# Redesigning a minibinder against a Verrucomicrobiota transcriptional regulator

The target, a transcriptional regulator from Verrucomicrobiota or possibly one domain of it: MALTRDYKETVVARIQRDPKFARLFYAGAIEMLLEGDTAGGLSRLRDLVHAEITFKELARQTGLGEKTLHRMLHRKGNPTARNLGLIVKRIGEDLGITPRVEVGAAR

The starting binder, 75 residues long: SSMTEELRELLEGEYEDLKYLEKKPDVREEAEAALKQAKELLDADDPDDEAALSFIKTAQGKIYNGVLAAEDEDD

The predicted pose of the binder on its target:
């Protein structure tokens, strides 16, 4: 329990101070979602919002309630495609990047 | 190269994070195996940065998901 919180605090601190880590972490969140790991992907997006934007500011920018955003980005959340896309876009804008998608042969 | 050194820094961070999986030795072993593969690729005479990055991402995912799963068990 304390170790889990310590790890999450470490992740948040690295996102804030290391842009290369933040970009890798962001790409990882998207990859997890595309592989069907919504719990991992949503949880990573929550950590990114916490570290880079805050839930209060994201709520202001999107017009969504803060409690609603927390529920959407909970590991068991189920945001709509529209809201998920908006959240991913806002995080990328904050990081100064845009995801690009390449497809390859199935593994 | 400068990318190779950046990947070494990321690798070291993920190695340090293995401590958060003390109660999940199966997951820790899997993550550490991926980190060892990345280290070998970066330490080669001709480093393979793309393959090393892929293993670093794999390890990072295993660590993050392992910690997340422990959170579920505590709920």
């Amino acid at each position: 329990m304390a170790l889990t919180r310590d790890y999450k605090e470490t992740v948040v601190a690295r996102i804030q101070r290391d842009p290369k880590f933040a970009r890798l972490f962001y790409a990882g969140a998207i990859e997890m979602l595309l592989e069907g790991d919504t719990a991992g992907g949503l949880s990573r997006l929550r950590d990114l919002v916490h570290a880079e934007i805050t839930f209060k500011e994201l709520a202001r920018q999107t017009g969504l309630g803060e409690k609603t955003l927390h529920r959407m980005l909970h590991r068991k959340g189920n945001p709509t495609a529209r809201n998920l896309g908006l959240i991913v876009k806002r995080i990328g804008e904050d990081l100064g990047i845009t995801p690009r998608v390449e497809v390859g042969a199935a593994r | 190269s400068s990318m190779t050194e950046e990947l070494r820094e990321l690798l070291e961070g993920e190695y340090e994070d293995l401590k958060y999986l003390e109660k999940k030795p199966d997951v820790r072993e899997e993550a550490e195996a991926a980190l060892k593969q990345a280290k070998e690729l970066l330490d080669a005479d001709d480093p393979d940065d793309e393959a090393a990055l892929s293993f670093i991402k794999t390890a990072q995912g295993k660590i993050y998901n392992g910690v997340l799963a422990a959170e579920d068990e505590d709920d």

The site is mostly helical. Binder helix 1 lies along target Tyr7, Arg14, Lys20 and Phe21. Helix 3 runs past target Leu24, Glu31, Asp37 and Arg44 toward Arg75, with binder Tyr64 reaching among several target side chains. All structures and binding effects here come from computation, with nothing measured. Each step modifies the best design so far, and substitutions always refer to the binder.

Step 1. D17H+N65R replaces Asp17, which packs on target Tyr7 and forms a salt bridge with Arg14, and Asn65, which hydrogen-bonds to target Asp37. The variant is predicted to engage the target more tightly than the starting design, and both substitutions are kept. His17 lies against target Tyr7, Thr10 and Arg14, while Arg65 rests on target Met32 and bridges to Glu35 and Asp37. A long cation plausibly suits that acidic patch, though either substitution could supply the gain.

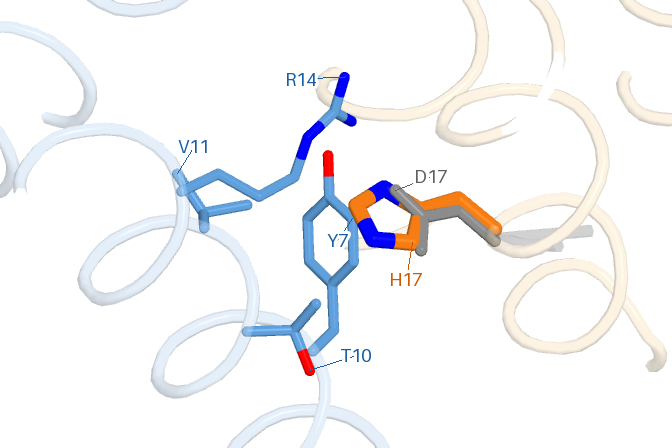
D17H, with the old side chain in gray, the new in orange, and target Tyr7, Thr10, Val11 and Arg14 in blue. Here and below, any dashes link polar atoms that lie close in one sampled model; only those that persist from model to model count as bonds in the text.

Step 2. Q60Y replaces a glutamine that touches target Leu24 and hydrogen-bonds to Arg44. Computationally, this binder compares very unfavorably with the best design so far. No reliable bound arrangement emerges, so we can only infer that the ring is too bulky here.

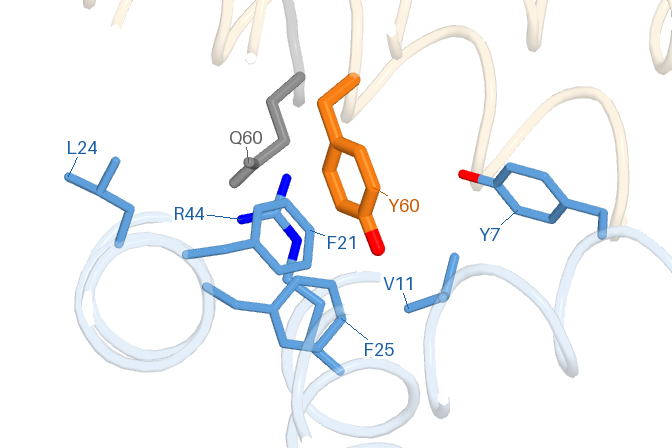
Q60Y with target Tyr7, Val11, Phe21, Leu24, Phe25 and Arg44.

Step 3. H17N+Y20F+R65S alters both newly placed residues, along with Tyr20, which lies on target Leu3, Asp6 and Tyr7. Introducing the trio is expected to lower binding sharply. Phe20 preserves its packing, but Asn17 keeps only target Tyr7, and Ser65 forms neither salt bridge. Giving up the contacts from step 1 is a likely cause.

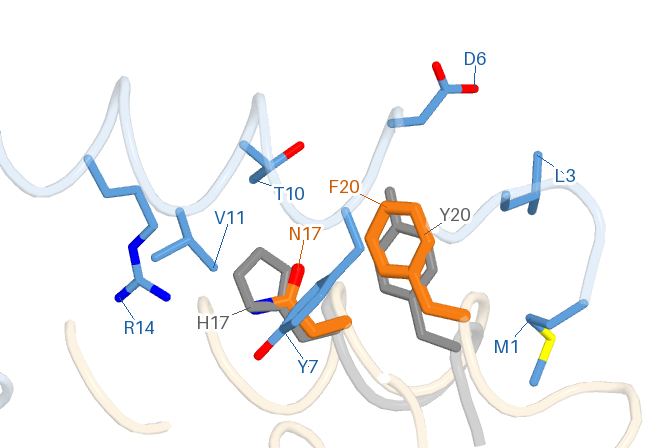
Y20F and H17N with target Met1, Leu3, Asp6, Tyr7, Thr10, Val11 and Arg14.

Step 4. E14R+G61H changes Glu14, the salt-bridge partner of target Arg14, and Gly61, which only grazes target Met32 and Arg44. The variant is modelled as binding far less tightly than the best design so far. Its placement is uncertain. Setting arginine opposite arginine should be repulsive, although the histidine may also contribute.

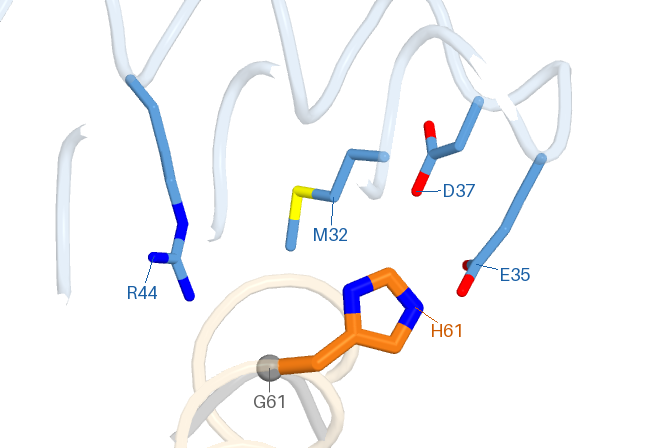
G61H, laid onto the earlier design's pose, with target Met32, Glu35, Asp37 and Arg44.

Step 5. L53F+V67E replaces Leu53, which contacts target Leu24, and Val67, which sits on target Thr4 and Tyr7. In the calculation, this binder compares unfavorably with the best design so far. Phe53 still meets target Leu24, and Glu67 hydrogen-bonds to target Thr4 while staying on Tyr7. The contacts leave the loss unexplained, though partly burying a carboxylate could be costly.

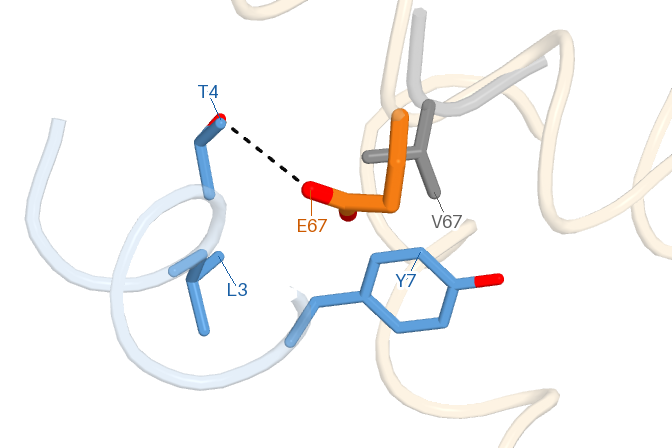
V67E with target Leu3, Thr4 and Tyr7.

Step 6. E6H+L68F changes Glu6, which forms a salt bridge with target Lys20, and Leu68, which brushes target Ala39, Gly40, Ser43 and Arg75. The pair is predicted to reduce binding greatly. Phe68 packs more fully, but His6 lacks the salt bridge. Target Lys8 also loses its hydrogen bond to binder Tyr64 and pairs with binder Glu71. These lost bonds may outweigh the added packing.

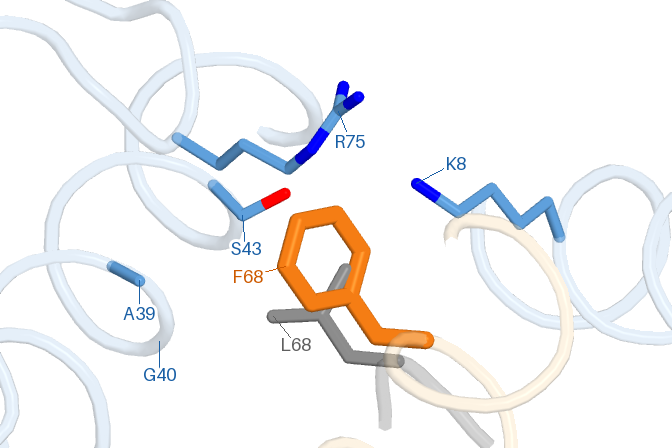
L68F with target Lys8, Ala39, Gly40, Ser43 and Arg75.

Step 7. E6M+Y64F+D75P replaces Glu6 again, Asp75, which has no stable partner at this stage, and Tyr64, which packs widely and hydrogen-bonds to target Lys8, Ser43, Asp47 and nearby backbone. The variant is expected to hold the target less tightly than the best design so far. Phe64 retains most of the packing but none of the hydrogen bonds, Met6 cannot form the salt bridge, and Pro75 stays free. The missing hydroxyl is a reasonable suspect, but is not tested alone.

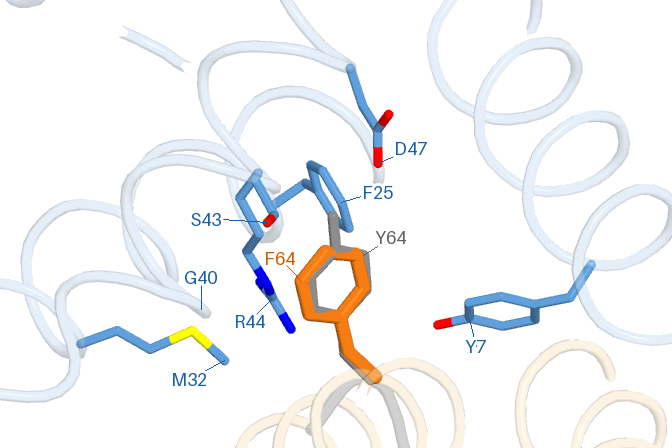
Y64F with target Tyr7, Phe25, Met32, Gly40, Ser43, Arg44 and Asp47.

Step 8. L10D replaces a leucine resting on target Lys20 and Phe21. Computed binding is unfavorable relative to the best design so far. Asp10 gains a salt bridge to target Arg14, but gives up that packing and approaches the like charge of target Asp18. Binder His17 and Leu53 lose packing too. This position probably needs a nonpolar side chain.

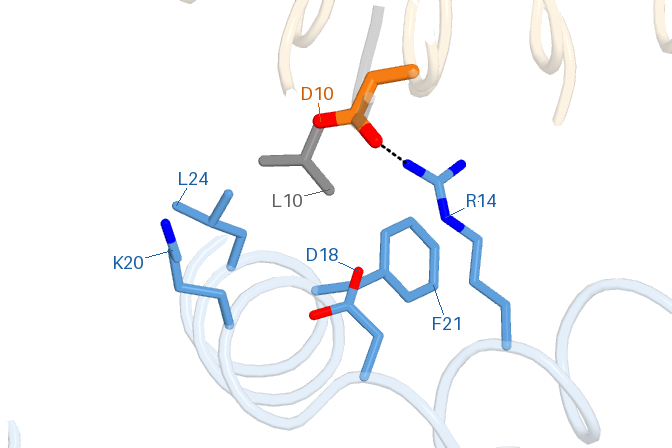
L10D with target Arg14, Asp18, Lys20, Phe21 and Leu24.

Step 9. K57S shortens a lysine that packs on target Leu24 and pairs with Glu31. Introducing it is predicted to raise binding, and it is carried forward. Ser57 scarcely reaches either residue, while binder Gln60 now packs on target Phe25. Perhaps the smaller side chain lets helix 3 settle better, which could repay the lost salt bridge.

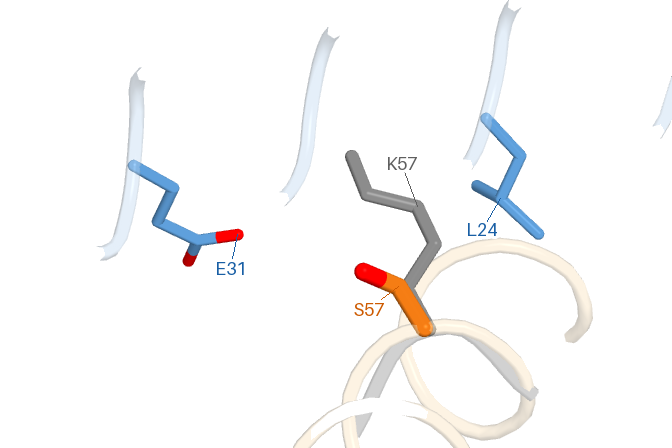
K57S with target Leu24 and Glu31.

Step 10. E6P+S57I+R65Y alters Glu6 on target Lys20, the lightly engaged Ser57, and Arg65 at target Met32, Glu35 and Asp37. The variant is predicted to engage the target much less tightly than the best design so far. It has no dependable pose. Proline can disrupt a helix and tyrosine removes a complementary charge, but the effects cannot be separated.

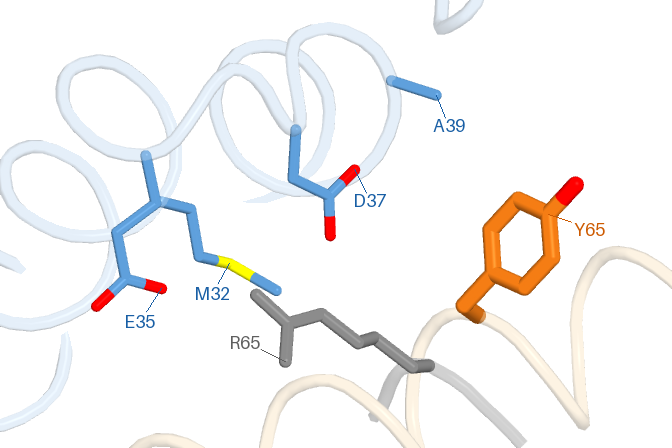
R65Y with target Met32, Glu35, Asp37 and Ala39.

Step 11. V67T swaps a methyl for a hydroxyl in the valine on target Thr4 and Tyr7. Computationally, the result compares unfavorably with the best design so far. Thr67 keeps target Tyr7 and gains a backbone hydrogen bond with Thr4, but binder Tyr64 loses a hydrogen bond to target Ser43. Together with step 5, this suggests a preference for nonpolar packing here.

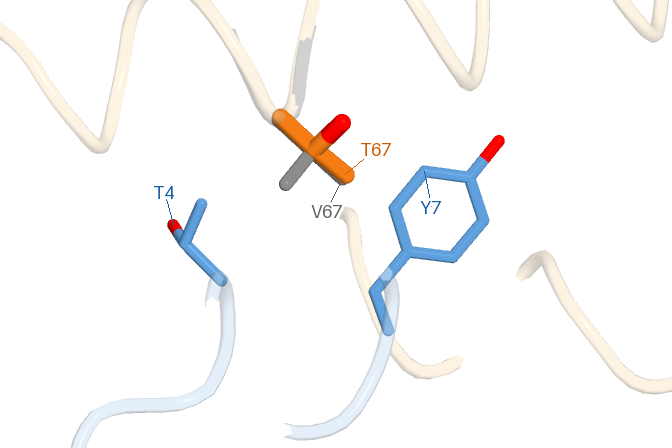
V67T with target Thr4 and Tyr7.

Step 12. L10V+L53E replaces Leu10, on target Lys20 and Phe21, and Leu53, on target Leu24. The pair is expected to raise binding, and both are retained. Val10 keeps its packing and adds a backbone hydrogen bond with target Arg14. Glu53 still touches target Leu24 while bridging to Lys20. Binder Leu7 now meets target Lys20, and binder His17 hydrogen-bonds to target Arg14. Adding polar bonds while preserving most packing may explain the gain.

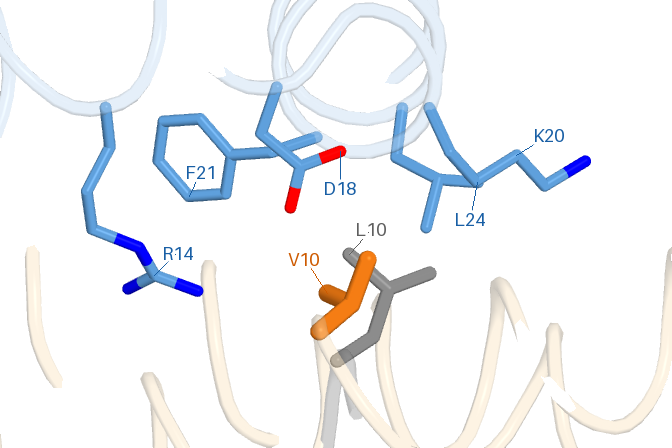
L10V with target Arg14, Asp18, Lys20, Phe21 and Leu24.

Step 13. E6F+G13Q+I63L changes Glu6 on target Lys20, Gly13, whose backbone hydrogen-bonds to target Arg14, and Ile63 on target Tyr7. The variant is modelled as binding much less tightly than the best design so far. Phe6 spreads over target Lys20, Phe21 and Leu24, and Gln13 bonds to target Arg14, but Leu63 nearly leaves target Tyr7. Binder Leu7 and Val10 lose contacts gained or preserved in step 12, so the larger residues may displace helix 1.

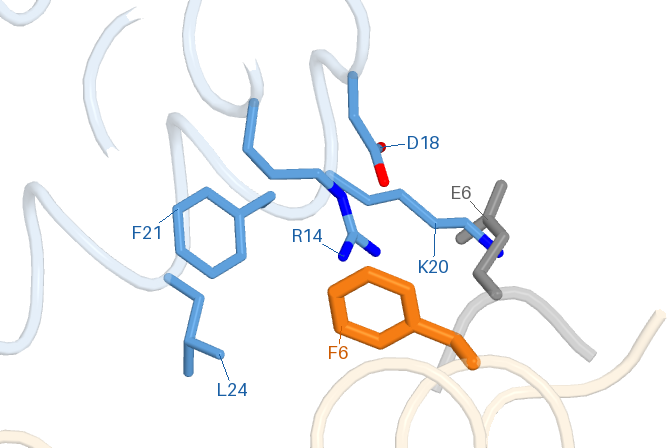
E6F with target Arg14, Asp18, Lys20, Phe21 and Leu24.

Step 14. E9T replaces a glutamate at the fringe of target Asp18. Computed binding is comparable to that of the best design so far, which stays unchanged. Thr9 is just as marginal, so this position probably contributes little.

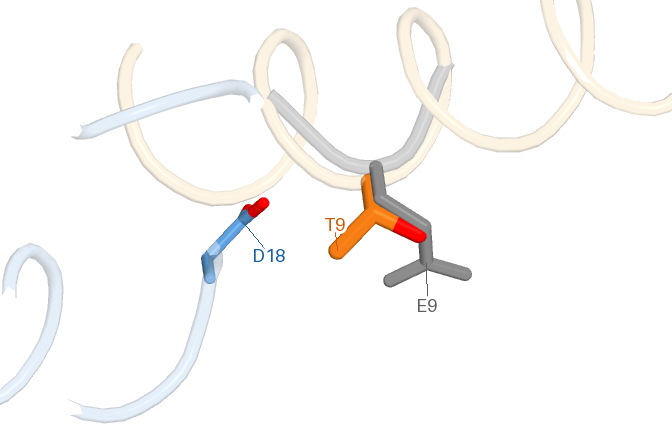
E9T with target Asp18.

Step 15. Q60R replaces the glutamine, now packed on target Phe25 and hydrogen-bonded to Arg44. Introducing it is predicted to lower binding steeply. The complex cannot be modelled with confidence. As with tyrosine, bulk may be a problem, here compounded by a positive charge beside target Arg44.

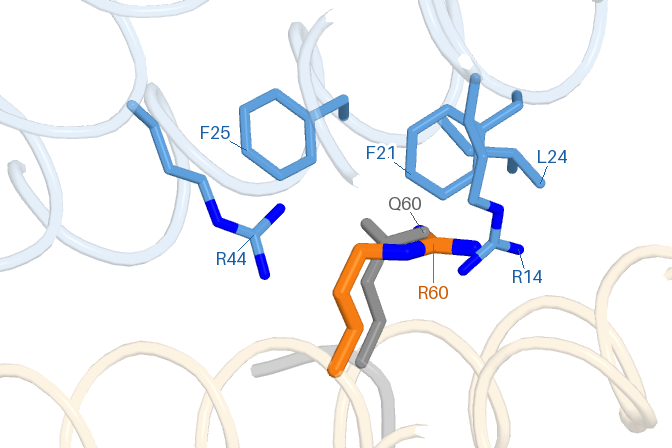
Q60R with target Arg14, Phe21, Leu24, Phe25 and Arg44.

Step 16. E53D removes one methylene from the glutamate that contacts target Lys20 and Leu24. The variant is expected to engage the target far less tightly than the best design so far. Asp53 keeps the salt bridge but loses target Leu24. Reach seems to matter as well as charge, though one lost contact may not explain so large a drop.

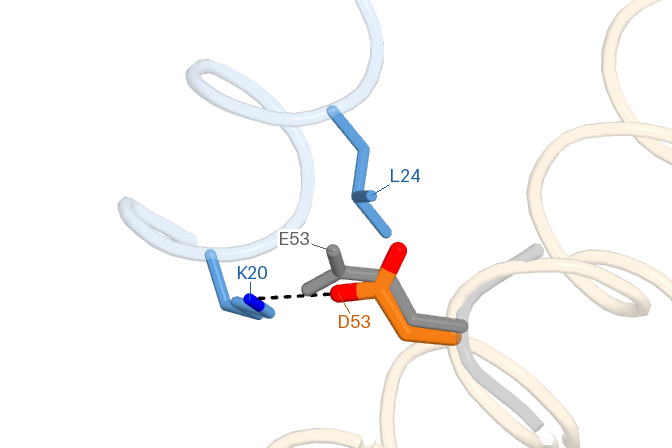
E53D with target Lys20 and Leu24.

Step 17. D74N neutralizes an aspartate that hardly reaches target Arg75. Computationally, it binds comparably to the best design so far and is not adopted. Asn74 has no lasting contact, consistent with a peripheral position.

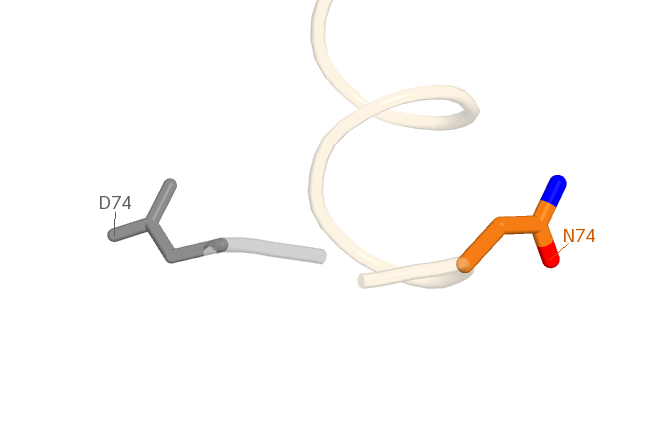
D74N, with the old binder laid onto the new pose and no target residue close enough to draw.

Step 18. E12K+Q60D+G61K replaces Glu12, which has no stable partner, Gln60 at target Phe25 and Arg44, and Gly61 near target Met32 and Arg44. The trio is predicted to raise binding and is kept. Asp60 packs on target Leu24 and forms a salt bridge with Arg44. Lys61 lies on target Met32 and bridges to Glu31 and Glu35, while Lys12 stays free. Binder Ile56 and Ser57 now pack on target Leu24 as Glu53 leaves it. Charge matching at 60 and 61 is the likely benefit, though no substitution is isolated.

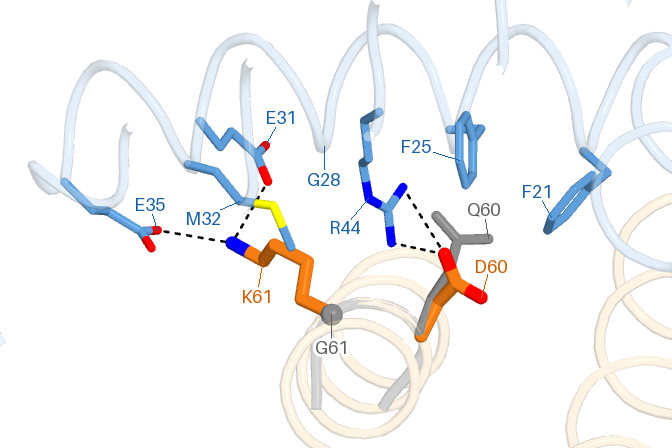
Q60D and G61K with target Phe21, Phe25, Gly28, Glu31, Met32, Glu35 and Arg44.

The best design overall comes from step 18 and carries L10V+E12K+D17H+L53E+K57S+Q60D+G61K+N65R. It has a confidently modelled interface and is predicted to bind far better than the start.

Its sequence: SSMTEELREVLKGEYEHLKYLEKKPDVREEAEAALKQAKELLDADDPDDEAAESFISTADKKIYRGVLAAEDEDD

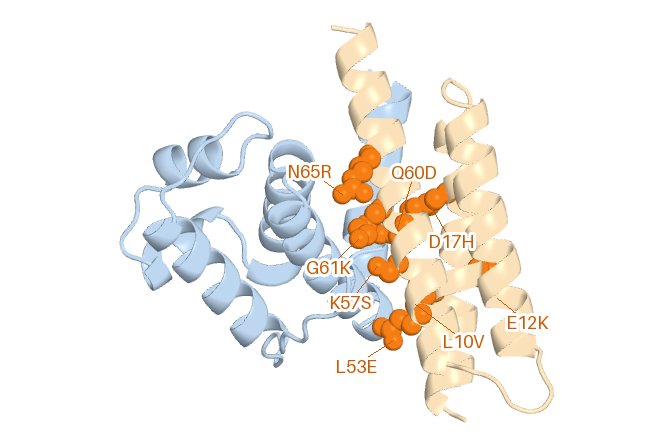
The final complex, with the target pale blue, the binder pale orange, and side chains that differ from the start as orange spheres.

For this target, the predictions favor close packing combined with matched charges. On binder helix 3, Tyr64 makes the most extensive contacts, using both ring and hydroxyl, while nonpolar Ile63 and Val67 cover target Tyr7. The favored design has a short acid at 60 facing target Arg44, long cations at 61 and 65 facing target Glu31, Glu35 and Asp37, a small residue at 57, and glutamate at 53 reaching target Lys20. On helix 1, it has an aliphatic residue at 10 against target Phe21, Glu14 opposite target Arg14, and His17 and Tyr20 along target Tyr7. Several of these preferences rest on combined substitutions.

The predictions disfavor tyrosine or arginine at 60, aspartate at 10 or 53, and polar residues at 67. Every variant replacing binder Glu6 also fares worse, though always alongside other changes. Positions 9 and 74 appear tolerant of the substitutions tried.